Redesigning an antibody Fv against an acyl carrier protein

The target is an acyl carrier protein from Actinomycetes: MYDQIKHLLVSAFHVDVAEVAPEASLEDLGLDSLDIVELAWALETELRVRITDDELAELQQVSAIVQLAQERAANVV

The starting Fv, numbered sequentially along each chain, is: VH: QVQLVESGGGVVQPGGSLRLSCAASGFTFSNSAMHWVRQVPGKGLEWVAIIGRRGGLRYYADSVQGRFTISRDNSKKTLFLRMNSLRAEDTAVYYCAKFDSGGKVIDYWGQGTLVTVSS VL: DIQMTQSPSTLSASVGDRVTITCRASQGIDDYLAWYQQKPGKAPKLLIYKASNLYSGVPSRFSGSGSGTEFTLTITSLQPEDFATYYCQQNIFGPTFGQGTKVEIK

Predicted structure:
């Protein structure tokens, strides 16, 4: 999950791969509110995980987002 | 004043191709995701595709996946839809639509361009 | 995929009537719902965003309510210019539209 979200941040949002770390916030990575809406769409479309832009904005931290994504992916049977 | 002007519609045979264009003005084009939405005359609205503000995210409705390609040129403030392998069910008015991230909604629509796929 | 179902499909009403259009989502979408008005031969226009917020320039006789899976568009005191087709749209997981509700003169 972490590697998938990292890949998405780098490829679709042009985040520097060296800046992606579990403790990094979306704001620190240069994502603004416009980008966070698009990230929510990408998580559902590419990873089949539903996390809204409001939830992403609240969580901010990559590790927290990865944890929530893992929890919601594990609940899909 | 936001303006979206579609062009490139016309009549094409099944299996043919068309490219639609949408010229945008009155807003910072590179700050908005953009949609294509279509409507069969007399019928409801159907979302077709979205492209992210940077051009890196592109998603399609299942009905057009693999046949249509959305793209944008931010320097020319232009949105595109390349339509290949056209089918009769693709006959519709195609709207260019601007996404507003603040309201999480399409806030402006073009006037549309008609695509007719008939033999 | 989140399906949006509108009811009724067609509604006959007179000027001055209060009309209510319902939109149901197949899954919870919080307040990520918009309402559009479309007149024949014209592009849709935004009325309501985030379920209940009136878009700029839209008359106050329009209102939206609801959250989760059930949403309502209300027109108090229907006017001649309000005879149109109305669409709901969700924008939480890939946009999808309702089938539309045509409001016709009685």
């Amino acid at each position: 999950m972490y590697d998938q979200i990292k890949h998405l941040l780098v490829s679709a949002f042009h985040v520097d791969v060296a800046e992606v770390a579990p403790e990094a916030s979306l704001e620190d990575l240069g994502l603004d509110s416009l980008d966070i809406v698009e990230l929510a769409w990408a998580l559902e479309t590419e990873l089949r995980v539903r996390i809204t832009d409001d939830e992403l904005a609240e969580l901010q931290q990559v590790s927290a987002i990865v944890q929530l994504a893992q929890e919601r992916a594990a609940n899909v049977v | 004043q936001v303006q979206l002007v579609e062009s490139g519609g016309g009549v094409v045979q099944p299996g043919g191709s068309l490219r639609l264009s949408c010229a945008a003005s009155g807003f910072t084009f590179s700050n908005s995701a953009m949609h294509w939405v279509r409507q069969v005359p007399g019928k409801g609205l159907e979302w077709v595709a979205i492209i992210g503000r940077r051009g890196g995210l592109r998603y399609y409705a299942d009905s057009v996946q693999g046949r249509f390609t959305i793209s944008r040129d931010n320097s020319k403030k232009t949105l595109f839809l390349r339509m290949n392998s056209l089918r009769a069910e693709d006959t519709a008015v195609y709207y260019c639509a601007k996404f507003d991230s603040g309201g999480k909604v399409i806030d402006y629509w073009g006037q549309g361009t008609l695509v007719t796929v008939s033999s | 995929d989140i399906q949006m179902t509108q009811s009724p499909s067609t509604l006959s009403a007179s000027v001055g009537d209060r009309v209510t259009i319902t939109c149901r989502a197949s899954q919870g979408i919080d307040d990520y719902l918009a309402w559009y008005q479309q007149k024949p031969g014209k592009a849709p226009k935004l009325l309501i965003y985030k379920a209940s917020n009136l878009y700029s320039g839209v008359p106050s006789r329009f209102s939206g309510s609801g959250s989760g899976t059930e949403f309502t568009l209300t027109i108090t005191s229907l006017q001649p210019e309000d005879f149109a087709t109305y669409y709901c749209q969700q924008n939480i997981f890939g946009p999808t539209f309702g089938q539309g509700t045509k409001v016709e003169i009685k």

Nothing here is measured: all structures and outcomes are computed predictions.

What do heavy G52Y and G56R do to the starting design, our initial reference? Predicted binding is far weaker. Heavy Gly52 and Gly56 only brush target Glu38 and Ala12, respectively, and both become bulky. Crowding is a possible cause, but the variant cannot be placed reliably on the target, so there are no new contacts to inspect.

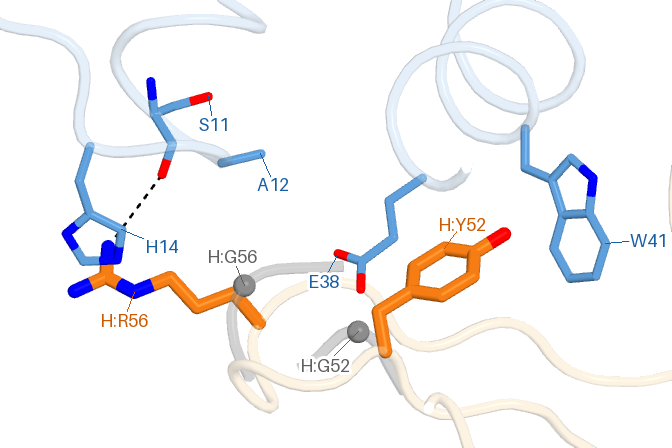
Heavy G52Y and G56R, with old side chains in gray, new ones in orange, and target residues including Ala12, Glu38 and Trp41 in blue. The close-ups each come from a single predicted structure, whose polar contacts are dashed; a bond that most other predictions lack is treated as absent in the text.

How about heavy A33V, G56D and Y59N with light F93L? Predicted binding is much weaker. In the reference, heavy Ala33 and Tyr59 rest against target Trp41, the tyrosine also hydrogen bonds to target Glu46, and light Phe93 lies on target Glu44 and Arg50. Without a trustworthy model of the new complex, the loss cannot be traced to any one substitution.

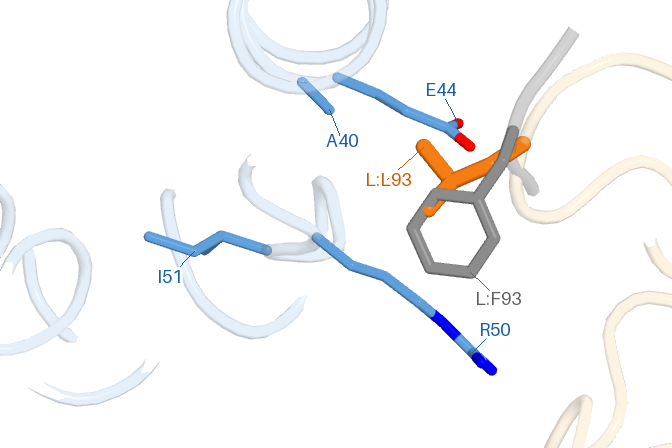
Light F93L beside target Ala40, Glu44, Arg50 and Ile51.

What happens with heavy S101H and G103L, both in CDR-H3? Predicted binding is stronger, and this becomes the reference. Heavy Ser101 touches target Leu34, while the histidine also reaches target Val37 and hydrogen bonds to target Glu38. A ring with polar atoms plausibly suits this mix of greasy and acidic side chains. Heavy Leu103 makes no lasting contact, though its contribution cannot be separated out, and some light chain contacts shift as well.

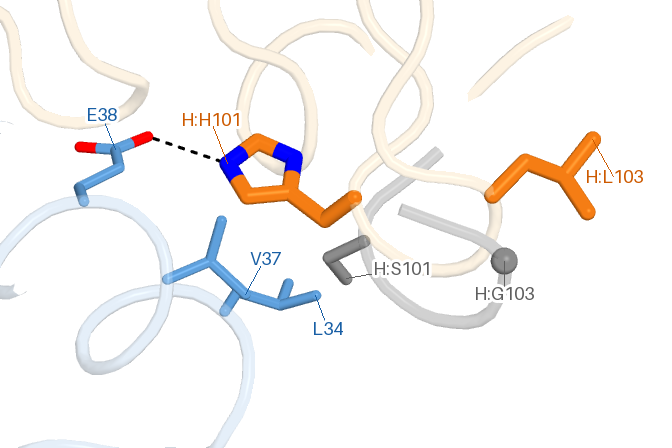
Heavy S101H and G103L with target Leu34, Val37 and Glu38.

What comes of heavy R54Q, Y59S and H101L with light F93T? They weaken predicted binding. Heavy Leu101 covers the same patch as the histidine but cannot hydrogen bond to target Glu38. Heavy Gln54 trades a salt bridge with target Asp35 for a hydrogen bond, and heavy Ser59 loses target Glu46. New backbone hydrogen bonds, from heavy Gln54 to target His14 and light Thr93 to target Trp41, apparently do not make up for poorer pairing with the acids.

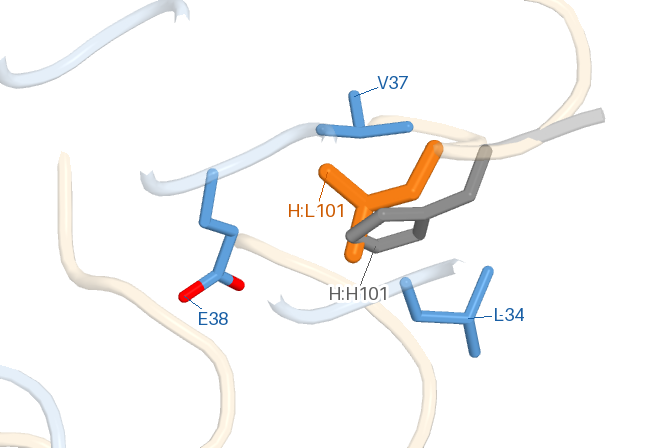
Heavy H101L beside target Leu34, Val37 and Glu38.

How does the design fare with heavy R53L, G56Q and F99M plus light I92Y? Predicted binding is far weaker. Heavy Leu53 keeps the arginine's packing and backbone hydrogen bond but gives up salt bridges to target Asp32 and Asp35, and heavy His101 loses its hydrogen bond to target Glu38. The other substituted positions keep their contacts, so the missing polar interactions are the likeliest explanation.

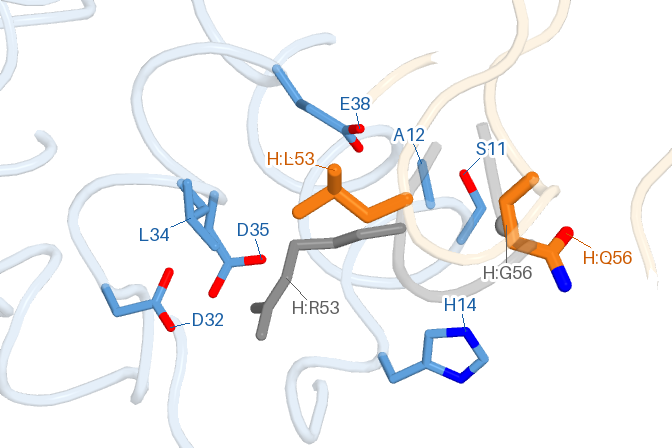
Heavy R53L and G56Q with target Ala12, Asp32, Asp35 and Glu38.

What about heavy G52D, G56Y and Y59V with light G28R? The result is much weaker predicted binding. Heavy Asp52 puts a negative charge next to target Glu38, where repulsion is likely. Heavy Val59 retains only target Thr45 from the tyrosine's broad footprint, and light Arg28 loses a backbone hydrogen bond to target Arg50. Gains such as a hydrogen bond from heavy Tyr56 to target His14 do not rescue the combination.

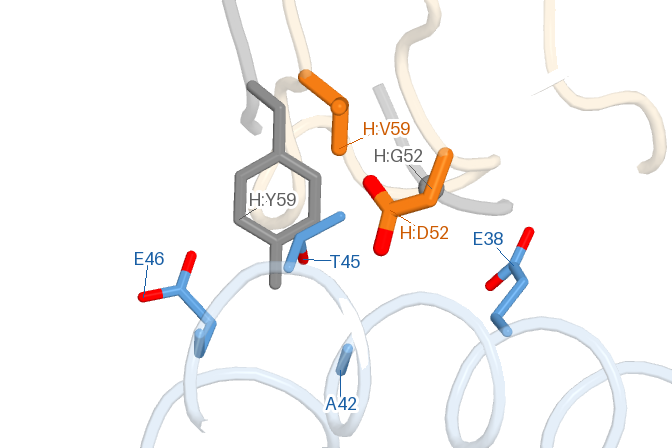
Heavy Y59V and G52D with target Glu38, Ala42, Thr45 and Glu46.

What if heavy R53Y is paired with light F93Y? Predicted binding is about the same, and the reference stays. Heavy Tyr53 replaces the salt bridges to target Asp32 and Asp35 with hydrogen bonds, suggesting that these acids can accept a neutral donor. Light Tyr93 stays on target Glu44 and exchanges target Thr45 for Arg50.

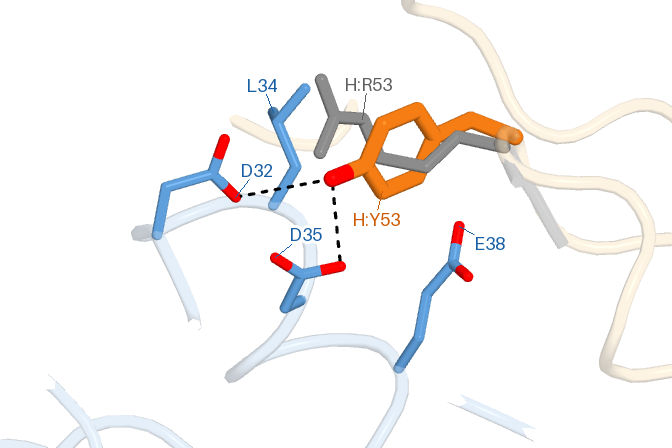
Heavy R53Y beside target Asp32, Leu34, Asp35 and Glu38.

Where do heavy G56A, L57Y and Y59L with light N91L lead? To weaker predicted binding. Heavy Tyr57 leaves the leucine's place against target Phe13 and Glu38 for target Trp41 and Ala42, while heavy Leu59 has no hydroxyl to offer target Glu46. These changes may outweigh the new packing of heavy Ala56 on target Ala12. Light position 91 has no stable contact either way.

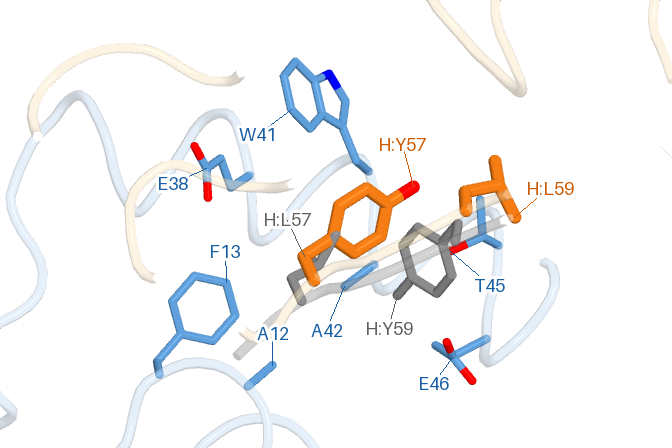
Heavy L57Y and Y59L with target Phe13, Glu38, Trp41 and Glu46.

What is the effect of heavy G52R and Y59K with light F93L? Predicted binding becomes far weaker, and no dependable arrangement of the complex emerges. An arginine near target Glu38 looks complementary in charge, but there may be no room for it at heavy position 52. This trial also removes the aromatic rings that lie against target Thr45, so the cause is uncertain.

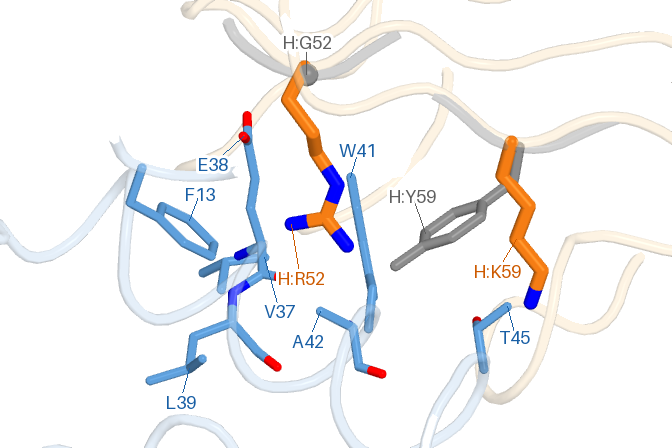
Heavy Y59K and G52R, overlaid on the reference pose, with target Glu38, Trp41, Ala42 and Thr45.

How do heavy R54K and Y59L with light G28Q compare? Predicted binding is weaker. Heavy Lys54 preserves the salt bridge to target Asp35. Heavy Leu59 still lies along the target helix but drops the hydrogen bond to target Glu46, and light Gln28 loses the backbone bond to target Arg50. Packing alone may be an incomplete replacement for those bonds.

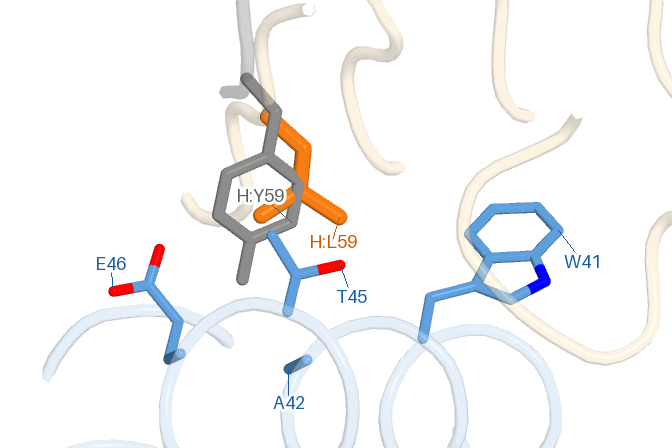
Heavy Y59L beside target Trp41, Ala42, Thr45 and Glu46.

What follows from heavy F99Y with light G28F and Y32L? Predicted binding is stronger, and all three enter the reference. The contacts do not explain why. Heavy Tyr99 sits against target Trp41 just as phenylalanine does, light Phe28 keeps the backbone bond to target Arg50, and light Leu32 gives up a glancing touch on target Thr52 and Asp53.

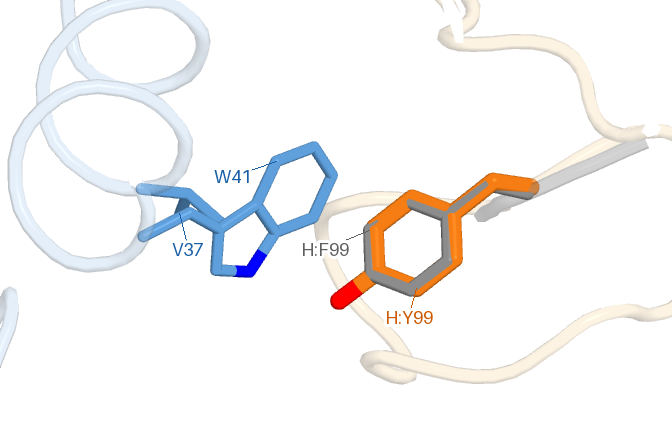
Heavy F99Y beside target Val37 and Trp41.

What do heavy N31D and H101Y with light F93H change? Predicted binding is essentially unchanged, so they are not kept. Heavy Tyr101 reproduces the histidine's packing and its hydrogen bond to target Glu38, which fits the idea that this site favors a ring carrying a donor. Heavy Asp31 stays against target Leu34, and light His93 makes fuller contact with target Glu44.

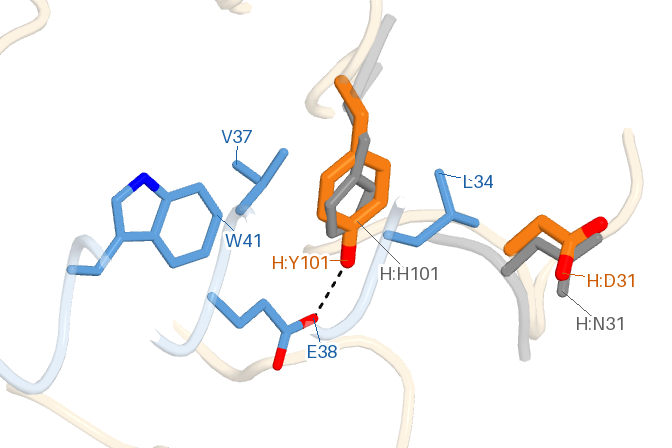
Heavy H101Y and N31D with target Leu34, Val37, Glu38 and Trp41.

How about heavy R53I and G56R with light I92Q? This set gives weaker predicted binding. Heavy Arg56 gains a hydrogen bond to target His14, and light Gln92 remains peripheral. Heavy Ile53, like leucine earlier, keeps its packing but offers nothing to target Asp32 and Asp35. That probably costs the design, as may the lost backbone bond between light Phe28 and target Arg50.

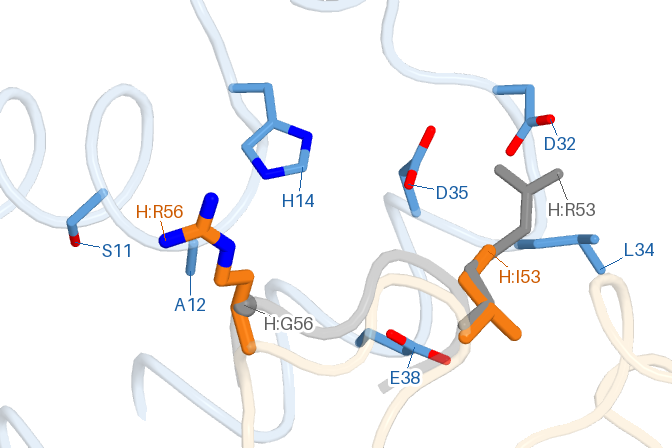
Heavy R53I and G56R with target His14, Asp32, Asp35 and Glu38.

What happens with heavy D100N and H101S plus light F28G and I92L? Predicted binding weakens. Back as serine, heavy position 101 touches only target Val37, losing target Leu34 and Glu38. That seems the most direct explanation, since heavy position 100 has no persistent contact, light Gly28 keeps its backbone bond, and light Leu92 gains packing on target Arg50.

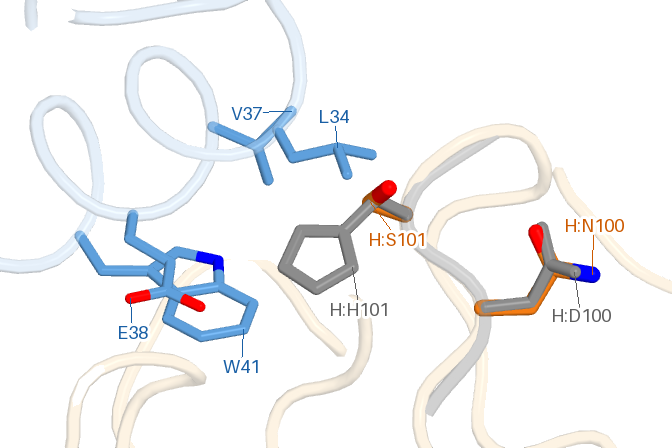
Heavy H101S and D100N with target Leu34, Val37, Glu38 and Trp41.

What comes of heavy G56A with light Y55W, I92P and G94L? They strengthen predicted binding and are carried into the reference. Heavy Ala56 turns a faint contact into packing on target Ala12, a small nonpolar match. Light Leu94 only grazes target Thr45, and light Trp55 and Pro92 make no sustained contact. The alanine also appears in an earlier losing combination, so it cannot take sole credit; effects on light chain loop shape are possible.

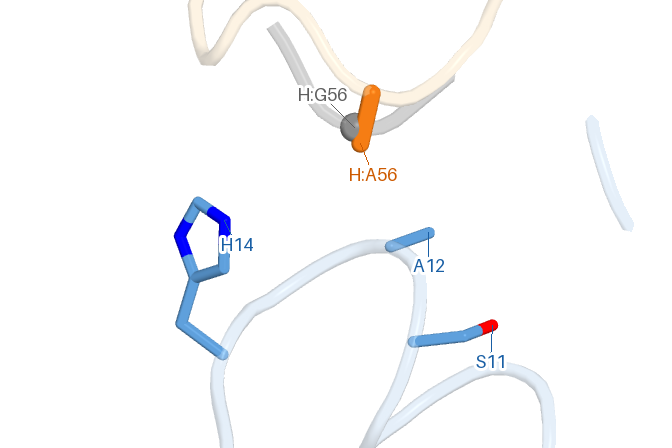
Heavy G56A beside target Ser11, Ala12 and His14.

How does the design respond to heavy G52S, R54S and Y99L with light F93Y? Predicted binding is far weaker. Heavy Ser54 loses target Phe13 and the salt bridge to target Asp35, while heavy Leu99 and Ala33 come away from target Trp41. Other residues, including heavy Ser52, now meet that tryptophan, and light Tyr93 stays on it, suggesting a rearranged and less favorable fit.

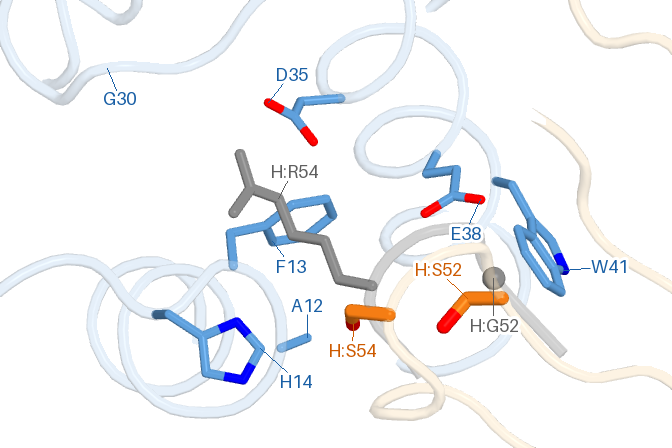
Heavy R54S and G52S with target Phe13, Asp35, Glu38 and Trp41.

What about heavy L57Y, Y59F and K104F? Much weaker predicted binding results. Heavy Phe59 lacks only the tyrosine's hydroxyl, yet loses both packing and hydrogen bonding to target Glu46. Heavy Phe104 touches target Asp53 but cannot form the lysine's salt bridge, and heavy Tyr57 again shifts toward target Trp41. Aromatic bulk seems a poor trade for partners to the acids.

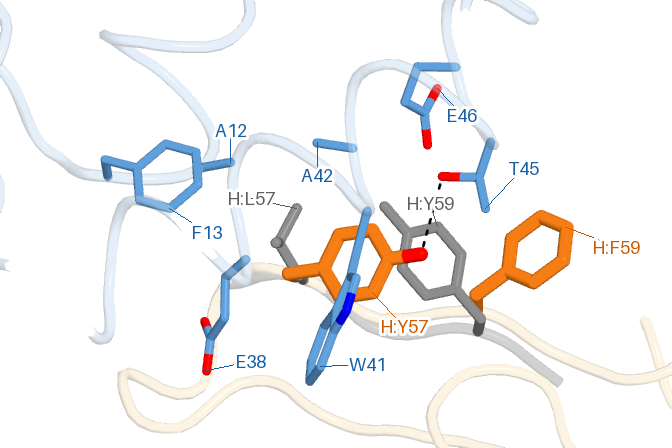
Heavy L57Y and Y59F with target Glu38, Trp41, Thr45 and Glu46.

What do heavy I50N, R53Y, L57K and Y99M do together? Predicted binding is far weaker, and the modelled complex is too uncertain to read. In the reference, heavy Ile50 and Tyr99 contact target Trp41, and heavy Leu57 lies against target Ala12, Glu38 and Ala42. Since heavy R53Y is tolerated in an earlier trial, disruption of this largely nonpolar packing is the more plausible cause.

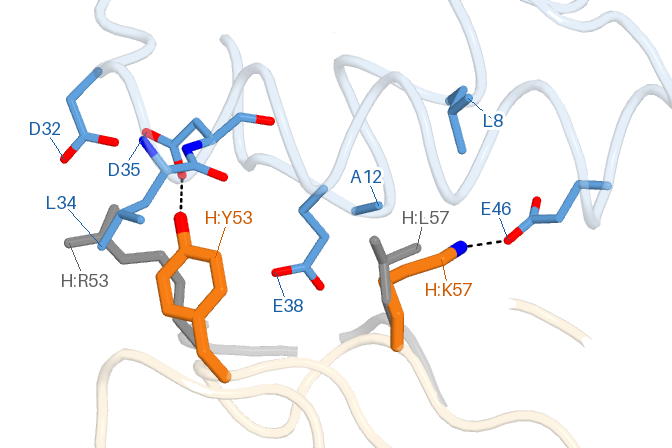
Heavy R53Y and L57K with target Ala12, Asp32, Asp35 and Glu38.

The best design overall carries heavy G56A, F99Y, S101H and G103L with light G28F, Y32L, Y55W, I92P and G94L. Its interface is modelled with confidence, and its predicted binding is far stronger than that of the starting design.

Its sequence is: VH: QVQLVESGGGVVQPGGSLRLSCAASGFTFSNSAMHWVRQVPGKGLEWVAIIGRRGALRYYADSVQGRFTISRDNSKKTLFLRMNSLRAEDTAVYYCAKYDHGLKVIDYWGQGTLVTVSS VL: DIQMTQSPSTLSASVGDRVTITCRASQFIDDLLAWYQQKPGKAPKLLIYKASNLWSGVPSRFSGSGSGTEFTLTITSLQPEDFATYYCQQNPFLPTFGQGTKVEIK

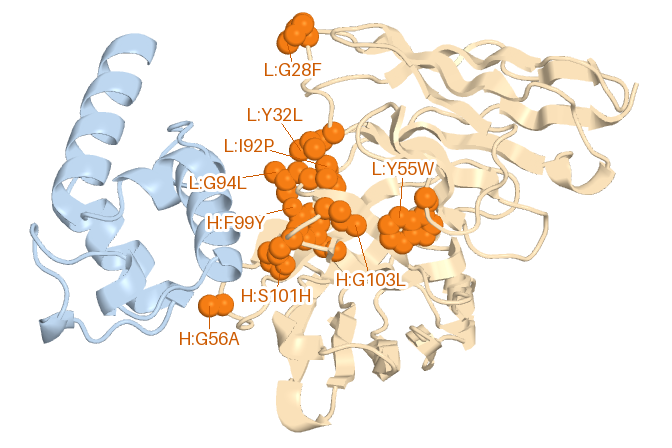
The whole final complex, with the target in pale blue, the binder in pale orange, and side chains that differ from the start as orange spheres.

The predictions favor a binder that covers the target's exposed nonpolar side chains and gives the surrounding acids polar partners, mostly through the heavy chain. Target Trp41 is met by heavy Ala33, Ile50 and an aromatic residue at heavy 99, along with light Phe93. Heavy Ala56 and Leu57 cover target Ala12. For the acids, the favored choices are arginine or tyrosine at heavy 53 for target Asp32 and Asp35, arginine at heavy 54 for target Asp35, tyrosine at heavy 59 for target Glu46, and lysine at heavy 104 for target Asp53. Histidine or tyrosine at heavy 101 does both jobs, lying on target Leu34 and Val37 while bonding to target Glu38.

Because every trial combines substitutions, these preferences are inferences from patterns. With that caveat, the predictions argue against any side chain in place of heavy Gly52, any of the tested replacements for heavy Tyr59, and tyrosine or lysine at heavy 57. They also disfavor purely nonpolar side chains wherever the binder offers a charge or a hydrogen bond to one of the target's acids.